Designing a minibinder against vignain

The target is vignain from Ricinus communis: TVPASVDWRKKGAVTSVKDQGQCGSCWAFSTIVAVEGINQIKTNKLVSLSEQELVDCDTDQNQGCNGGLMDYAFEFIKQRGGITTEANYPYEAYDGTCDVSKENAPAVSIDGHENVPENDENALLKAVANQPVSVAIDAGGSDFQFYSEGVFTGSCGTELDHGVAIVGYGTTIDGTKYWTVKNSWGPEWGEKGYIRMERGISDKEGLCGIAMEASYPIKKSSNNPSGIK

The starting binder is: MKLKDFEFENQEDVERFLEEVERVLESDPSEEELEEGLEIIVELFKEGWITQSQLWRYARLLKKAIREVRKR

A model of the two together, with the target as the first chain:
């Protein structure tokens, strides 16, 4: 069984809320939250990692500020031997040229990724109990965009257009189950950059399609490239 | 008409391609056919022919089908 509640922020596995700005790089921010999480879990070190490396360098299948998929980003990180730190390769909110010297200084590696069985909030719950999980949602509606506080119950559809990460789950005092979701629209949005989204709804896709396209990185050991010291 | 043979001059061509992808997904396709479809979906996205929502929809379906075929 899994715990009744999990909050990876309280376990030290989540960096501060970031802001993608006027760049459609949500896929990169979603990916990075998940990689930051599994790295802390495996090494006990929380390291802020670079979304800009993904935007600039992961360009064979992804499109930087024009969008992309978290699955492709996980495979890029695996194939390139890791991802560098936010400090080394800071976010600029536009499509830059891949800085190969910074790319060649990876700080965290992963061994691949796995998909959560789709349309199965129980499978998603088990995955989140183990680590932060990247997910896609329908964030195109005004109710989501203007969310300010509380447990979000809609309305929204299932036309996935935004990548975010689940960093926990719980239940309110009055019995409403929720996912704790880290967004990348800055700390002034929602609950200090987070949204609690109702969990366990009757639709198998989950609220806003949250159970439709979930994935997480695989990291088998505590070894990292440039962080071996 | 094979997915790789489509050419795109307008949105009607894109719609015909997406309809054919849906038909292929229901016709017990080979891994090669699915991978060709996925590559074209990504190219259409990169060239601005389809939205990010369409990318998420069709890439998800094609990747799932590829995983299922590989399990056989």
């Amino acid at each position: 069984t899994v715990p009744a509640s999990v909050d990876w922020r309280k376990k030290g596995a989540v960096t501060s809320v970031k802001d993608q700005g006027q760049c459609g790089s949500c896929w990169a921010f979603s990916t990075i939250v998940a990689v930051e999480g599994i790295n802390q879990i495996k090494t006990n070190k929380l390291v802020s990692l670079s979304e800009q490396e993904l935007v600039d360098c992961d360009t064979d299948q992804n499109q930087g500020c024009n969008g992309g998929l978290m699955d492709y980003a996980f495979e890029f990180i695996k194939q390139r031997g890791g991802i560098t730190t936010e400090a080394n390769y800071p976010y600029e909110a536009y499509d830059g040229t891949c800085d190969v010297s910074k790319e060649n200084a990876p700080a965290v590696s992963i061994d691949g990724h796995e998909n959560v069985p789709e349309n199965d909030e129980n499978a998603l719950l088990k995955a989140v109990a183990n680590q932060p999980v990247s997910v896609a949602i329908d964030a195109g509606g005004s109710d989501f965009q203007f969310y300010s506080e509380g447990v979000f119950t809609g309305s929204c559809g299932t036309e996935l257009d935004h990548g975010v990460a689940i960093v926990g789950y719980g239940t309110t005092i009055d019995g409403t189950k929720y996912w704790t979701v880290k967004n990348s629209w800055g700390p002034e949005w929602g609950e200090k950059g987070y949204i609690r989204m109702e969990r366990g709804i009757s639709d198998k896709e989950g609220l806003c399609g949250i159970a439709m396209e979930a994935s997480y990185p695989i990291k088998k050991s505590s070894n990292n490239p440039s962080g071996i010291k | 008409m094979k997915l790789k043979d489509f050419e795109f001059e307008n949105q009607e061509d894109v719609e015909r391609f997406l309809e054919e992808v849906e038909r292929v997904l229901e016709s017990d396709p080979s891994e090669e056919e699915l991978e060709e479809g996925l590559e074209i979906i990504v190219e259409l996205f990169k060239e601005g022919w389809i939205t990010q929502s369409q990318l998420w929809r069709y890439a998800r379906l094609l990747k799932k089908a590829i995983r299922e075929v590989r399990k056989r």

All structures and binding outcomes here are computed predictions, not measurements.

Problem: What happens when the binder takes K to L at position 2, in a loop, and F to L at position 45, in helix 2?

Solution: Predicted affinity decreases. Binder F45 rests against target Q63, N66 and G67, and the smaller leucine gives up N66. Binder K46 also loses its hydrogen bond to the backbone of target D60, although binder S53 and W56 gain contacts. Position 2 makes no lasting contact either way, but neither swap is tested alone.

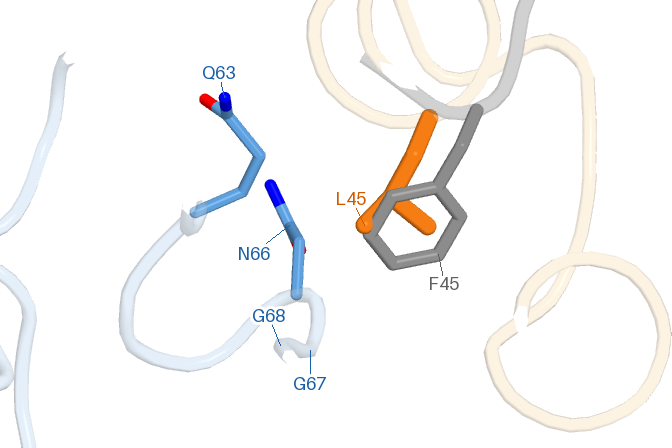
F to L at position 45, with the old side chain gray, the new one orange and target Q63, N66, G67 and G68 blue. Here and below, any dashes link polar atoms that lie close in one sampled model; only those that persist from model to model count as bonds in the text.

Problem: How does W to D at position 56, in helix 3, compare with the start?

Solution: It ranks far lower. Binder W56 lies against target L69, M70, A136, L160 and E213, while the candidate has no reliable placement. Aspartate probably fails because it offers a small, charged group to a mostly hydrophobic patch.

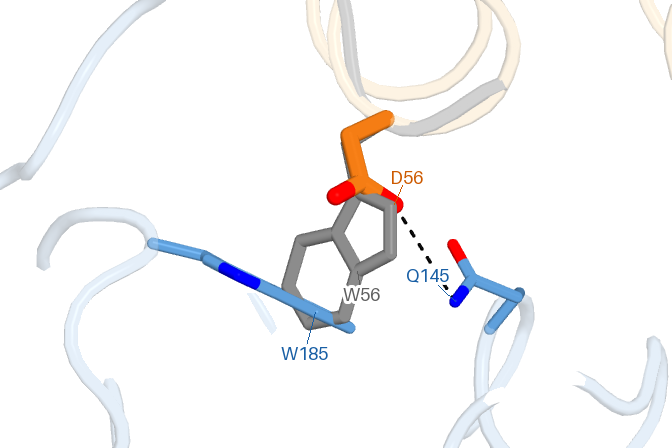
W to D at position 56, with the binders superposed and target Q145 and W185 drawn.

Problem: What if F to L at position 45 comes with W to L at position 56?

Solution: Predicted affinity is about unchanged, and the start remains the best design so far. Binder L56 keeps target L69, A136 and L160, trading M70 and E213 for D161, while binder L45 keeps the phenylalanine's partners. This suggests that a hydrophobic side chain can serve at 56 without a ring.

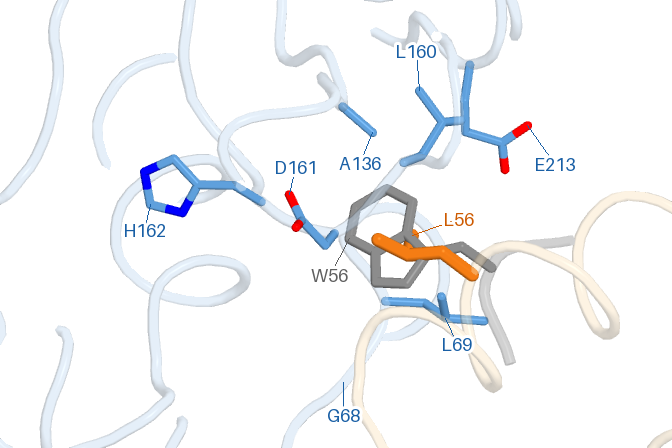
W to L at position 56, near target L69, A136, L160 and D161.

Problem: In helix 3, what follows from R to W at position 60 and R to H at position 67?

Solution: The candidate ranks lower, and its placement is uncertain. Binder R60 forms a salt bridge with target E118 and leans on M212 and E213, whereas binder R67 only grazes target N115. Removing a positive charge beside two glutamates is the likelier cause, though the swaps are not separated.

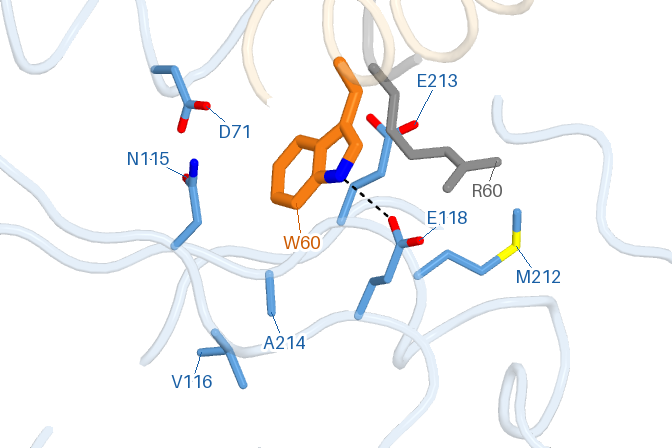
R to W at position 60, near target E118, M212 and E213.

Problem: How does the binder fare with F to S at position 45 and, in helix 3, K to N at position 64?

Solution: Its predicted affinity decreases. Serine only brushes target N66, leaving most of the phenylalanine's packing unreplaced. At 64, a salt bridge to target E118 gives way to a hydrogen bond with E213. The binder also shifts, taking its V42 off target Q61 and Y72. Lost bulk, lost charge or both may be responsible.

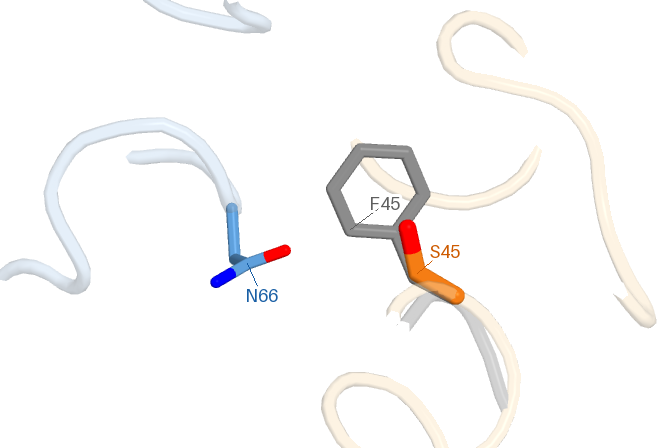
F to S at position 45, with the binders superposed and target N66 drawn.

Problem: What comes of V to P at position 42, in helix 2, with K to E at position 71, in helix 3?

Solution: A large decrease in predicted affinity follows, with no dependable binding arrangement. Binder V42 sits against target Q61 and Y72, while binder K71 has no stable partner on the target. Proline cannot donate a backbone hydrogen bond, so it may disturb helix 2.

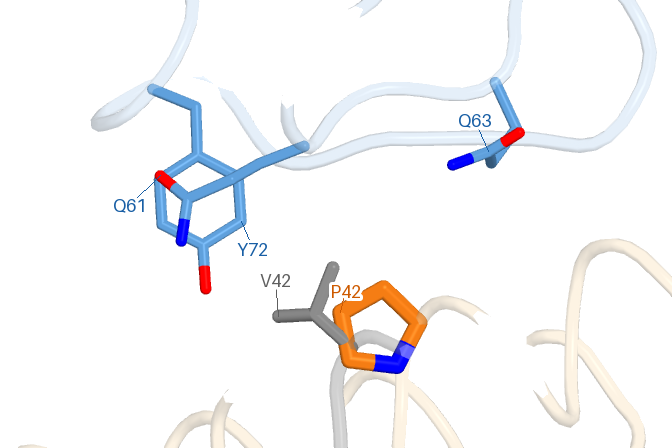
V to P at position 42, near target Q61, Q63 and Y72.

Problem: Where does W to F at position 56 rank?

Solution: It ranks higher and becomes the best design so far. Phenylalanine keeps target L69, M70, A136 and L160, leaves E213 and reaches D161 and H162. The smaller, wholly nonpolar ring seems to fit this patch better, even though binder K63 loses its salt bridge to target E213.

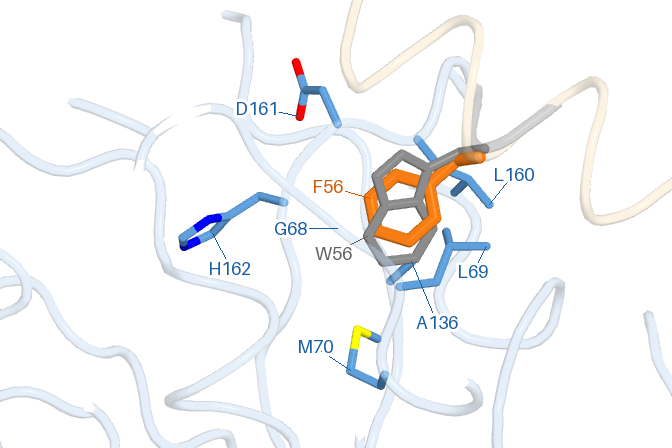
W to F at position 56, among target L69, M70, A136, L160, D161 and H162.

Problem: With F56 in place, what do E to K at position 26, in helix 1, and F to L at position 45 do?

Solution: Predicted affinity increases, and both swaps carry forward. Binder L45 holds target Q63 and G67 but drops N66, binder Q52 leaves target G67, and position 26 has no lasting contact before or after. The contacts do not explain the gain, and neither swap can take sole credit.

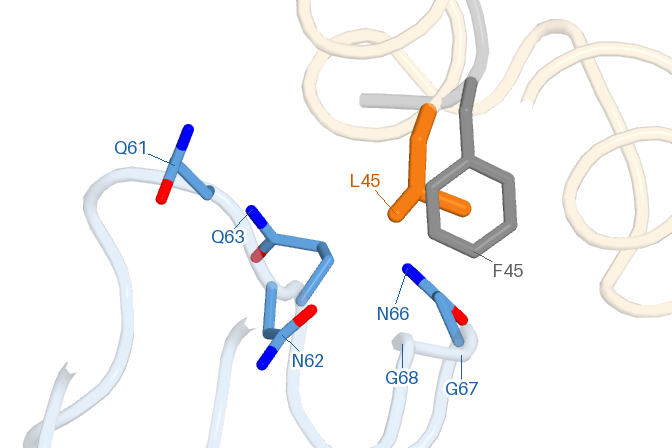
F to L at position 45, near target Q61, Q63, N66 and G67.

Problem: What is the effect of S to H at position 53, in helix 3?

Solution: The candidate ranks lower than the best design so far. Binder S53 hydrogen bonds to the backbone of target L160 and touches D161. Histidine keeps both and adds packing and a hydrogen bond with target E159, while binder K64 loses its packing against target E118. The added contacts bring no benefit, perhaps because this site suits a small side chain.

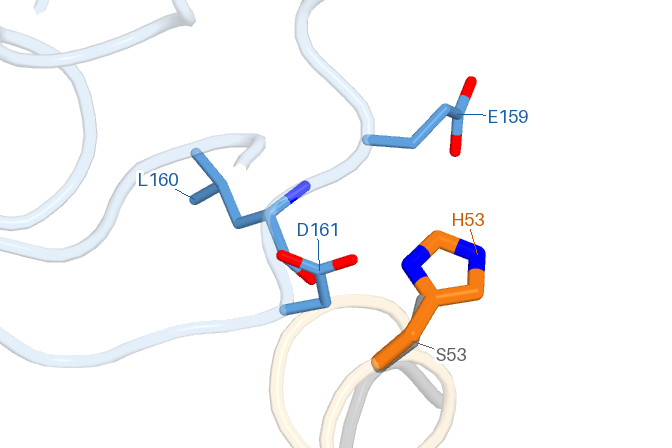
S to H at position 53, beside target E159, L160 and D161.

Problem: What about K to L at position 46, in helix 2, together with F to V at position 56?

Solution: Predicted affinity decreases sharply, and the binder cannot be placed with confidence. Leucine lacks the amino group with which binder K46 can hydrogen bond to the backbone of target D60. Valine is hydrophobic but may be too short to span the patch from target L69 to H162. Either loss could matter.

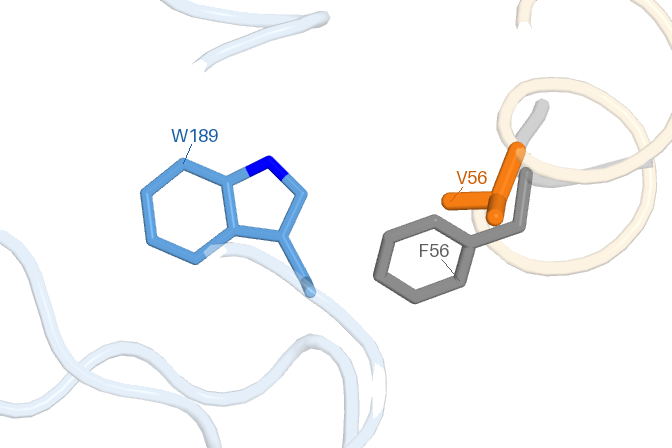
F to V at position 56, with the binders superposed and target W189 drawn.

Problem: How do V to S at position 42 and S to Q at position 53 perform?

Solution: Together they rank lower. Binder S42 only skims target Q61 and Y72, where valine packs. Binder Q53 hydrogen bonds to the backbone of target E159 instead of L160, and binder K46 loses its bond to target D60. New bonds from binder R60 to target M212 and E213 apparently do not compensate.

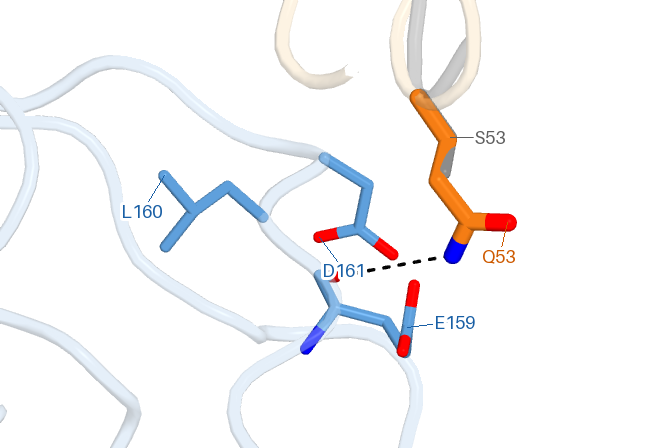
S to Q at position 53, beside target E159, L160 and D161.

Problem: What results from R to A at position 16, in helix 1, and K to E at position 71?

Solution: Predicted affinity increases slightly, making this the best design so far. Neither position touches the target consistently, before or after, so the contacts leave the small gain unexplained.

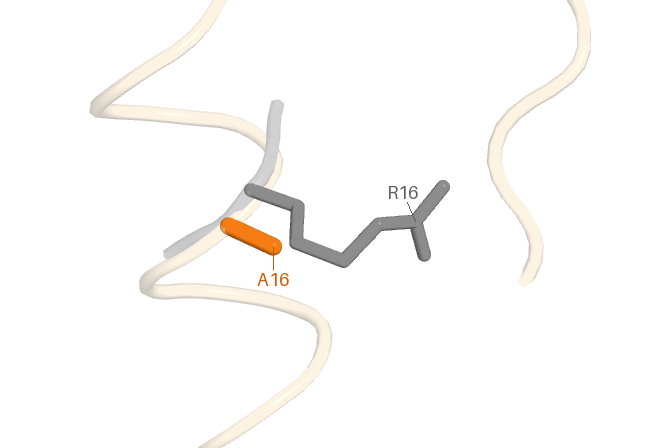
R to A at position 16, with no target residue near enough to draw.

Problem: How does a candidate with F to N at position 56 and R to F at position 60 compare?

Solution: It ranks far lower and has no trustworthy placement. In the best design so far, binder R60 forms salt bridges with target E118 and E213 and hydrogen bonds to the backbone of M212. A phenylalanine side chain can do neither, and polar asparagine probably suits the hydrophobic patch poorly.

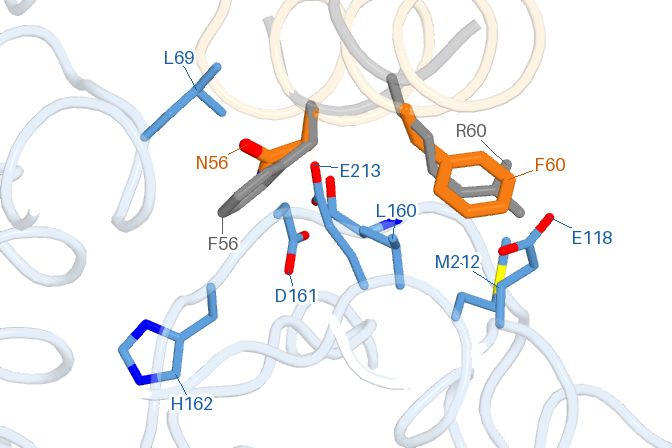
F to N at position 56 and R to F at position 60, near target L69, E118, L160 and E213.

Problem: What does V to P at position 42 do alone?

Solution: Predicted affinity decreases. Proline keeps target Q61 and adds Y72, but binder K46, one helical turn away, loses both its hydrogen bond and its packing with target D60. That is consistent with a local distortion of helix 2.

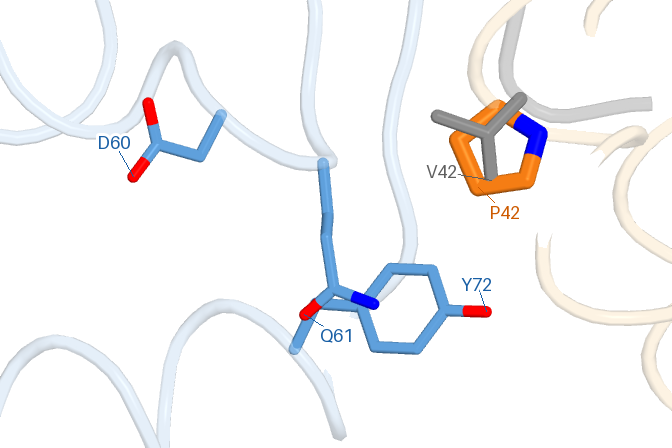
V to P at position 42, near target D60, Q61 and Y72.

Problem: What happens with F to H at position 56 and K to H at position 64?

Solution: There is a large decrease in predicted affinity, and the binding arrangement is unclear. Histidine keeps a ring at 56 but presents polar nitrogens to target L69 and L160. At 64, being mostly neutral, it is unlikely to sustain lysine's salt bridge with target E118. Both swaps may contribute.

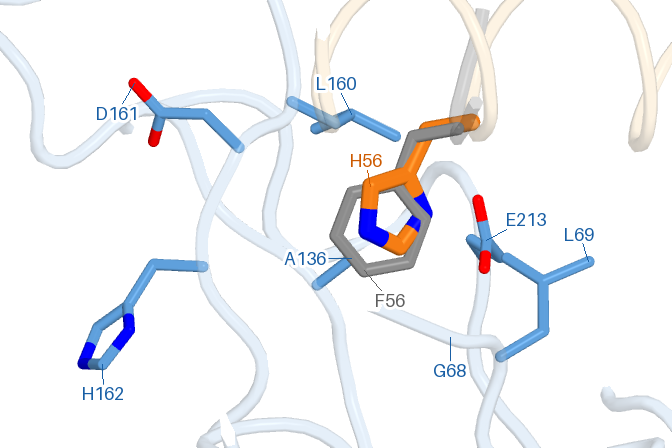
F to H at position 56, near target L69, A136, L160 and H162.

Problem: Where do F to R at position 56 and R to H at position 60 leave the binder?

Solution: It ranks far lower, without a reliable position on the target. The pair plausibly misplaces positive charge, adding it at the hydrophobic patch and removing it beside target E118 and E213.

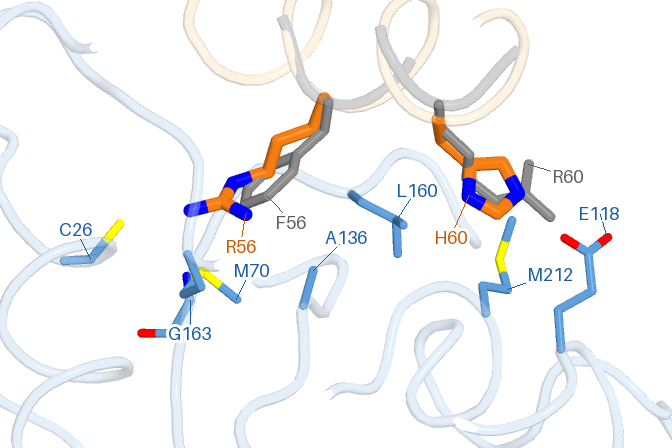
F to R at position 56 and R to H at position 60, near target M70, E118, L160 and M212.

Problem: What is the effect of P to A at position 29, in a loop?

Solution: The ranking holds about level, and the swap is not kept. Neither residue has a lasting target contact. Binder L45 and K46 lose packing against target G67 and D60 respectively, at little apparent cost.

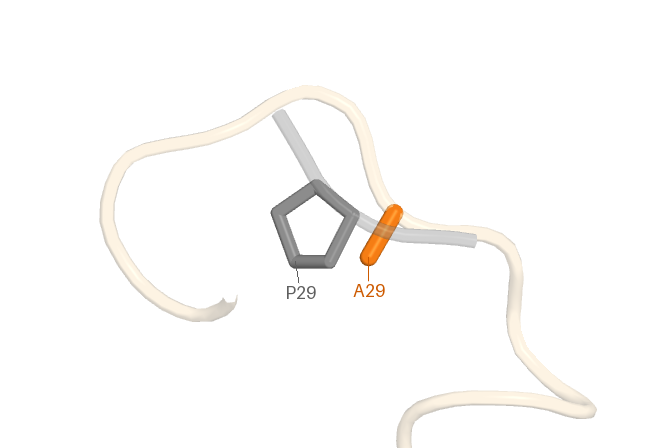
P to A at position 29, with no target residue near enough to draw.

The best design overall ranks far higher than the start and has a confidently predicted interface. It carries R to A at position 16, E to K at position 26, F to L at position 45, W to F at position 56 and K to E at position 71.

Its sequence is: MKLKDFEFENQEDVEAFLEEVERVLKSDPSEEELEEGLEIIVELLKEGWITQSQLFRYARLLKKAIREVRER

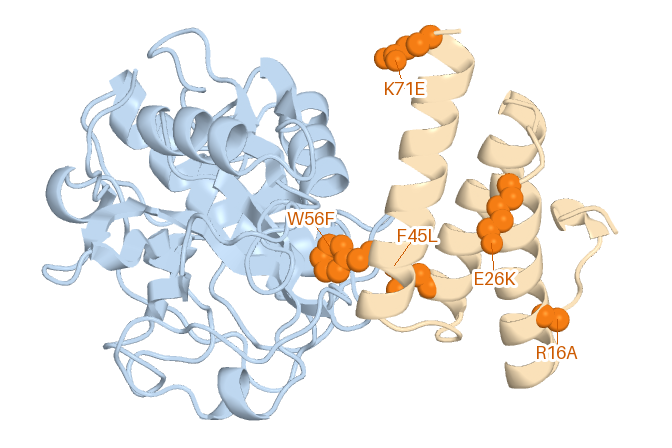
The final complex, with the target pale blue, the binder pale orange and the side chains that differ from the start as orange spheres.

The predictions favor a binder that meets vignain through helices 2 and 3, with a sizeable hydrophobic side chain at 56 against target L69, M70, A136 and L160. Phenylalanine does best, with tryptophan and apparently leucine tolerated. Nearby, they favor a small serine at 53 by the backbone of target L160, and positive charge at 60 and 64 facing the acidic patch of target E118 and E213. Binder K63 pairs with target D71, and binder Q52 and L55 meet target G68, though none of the three is varied. In helix 2, the favored design has valine at 42 against target Q61, leucine at 45 against target Q63 and G67, and lysine at 46 bonded to target D60.

The predictions argue against aspartate at 56, proline at 42 and histidine at 53. Less directly, paired swaps also discourage valine or other polar or charged residues at 56, serine at 42 or 45, and giving up the positive side chains at 46, 60 and 64.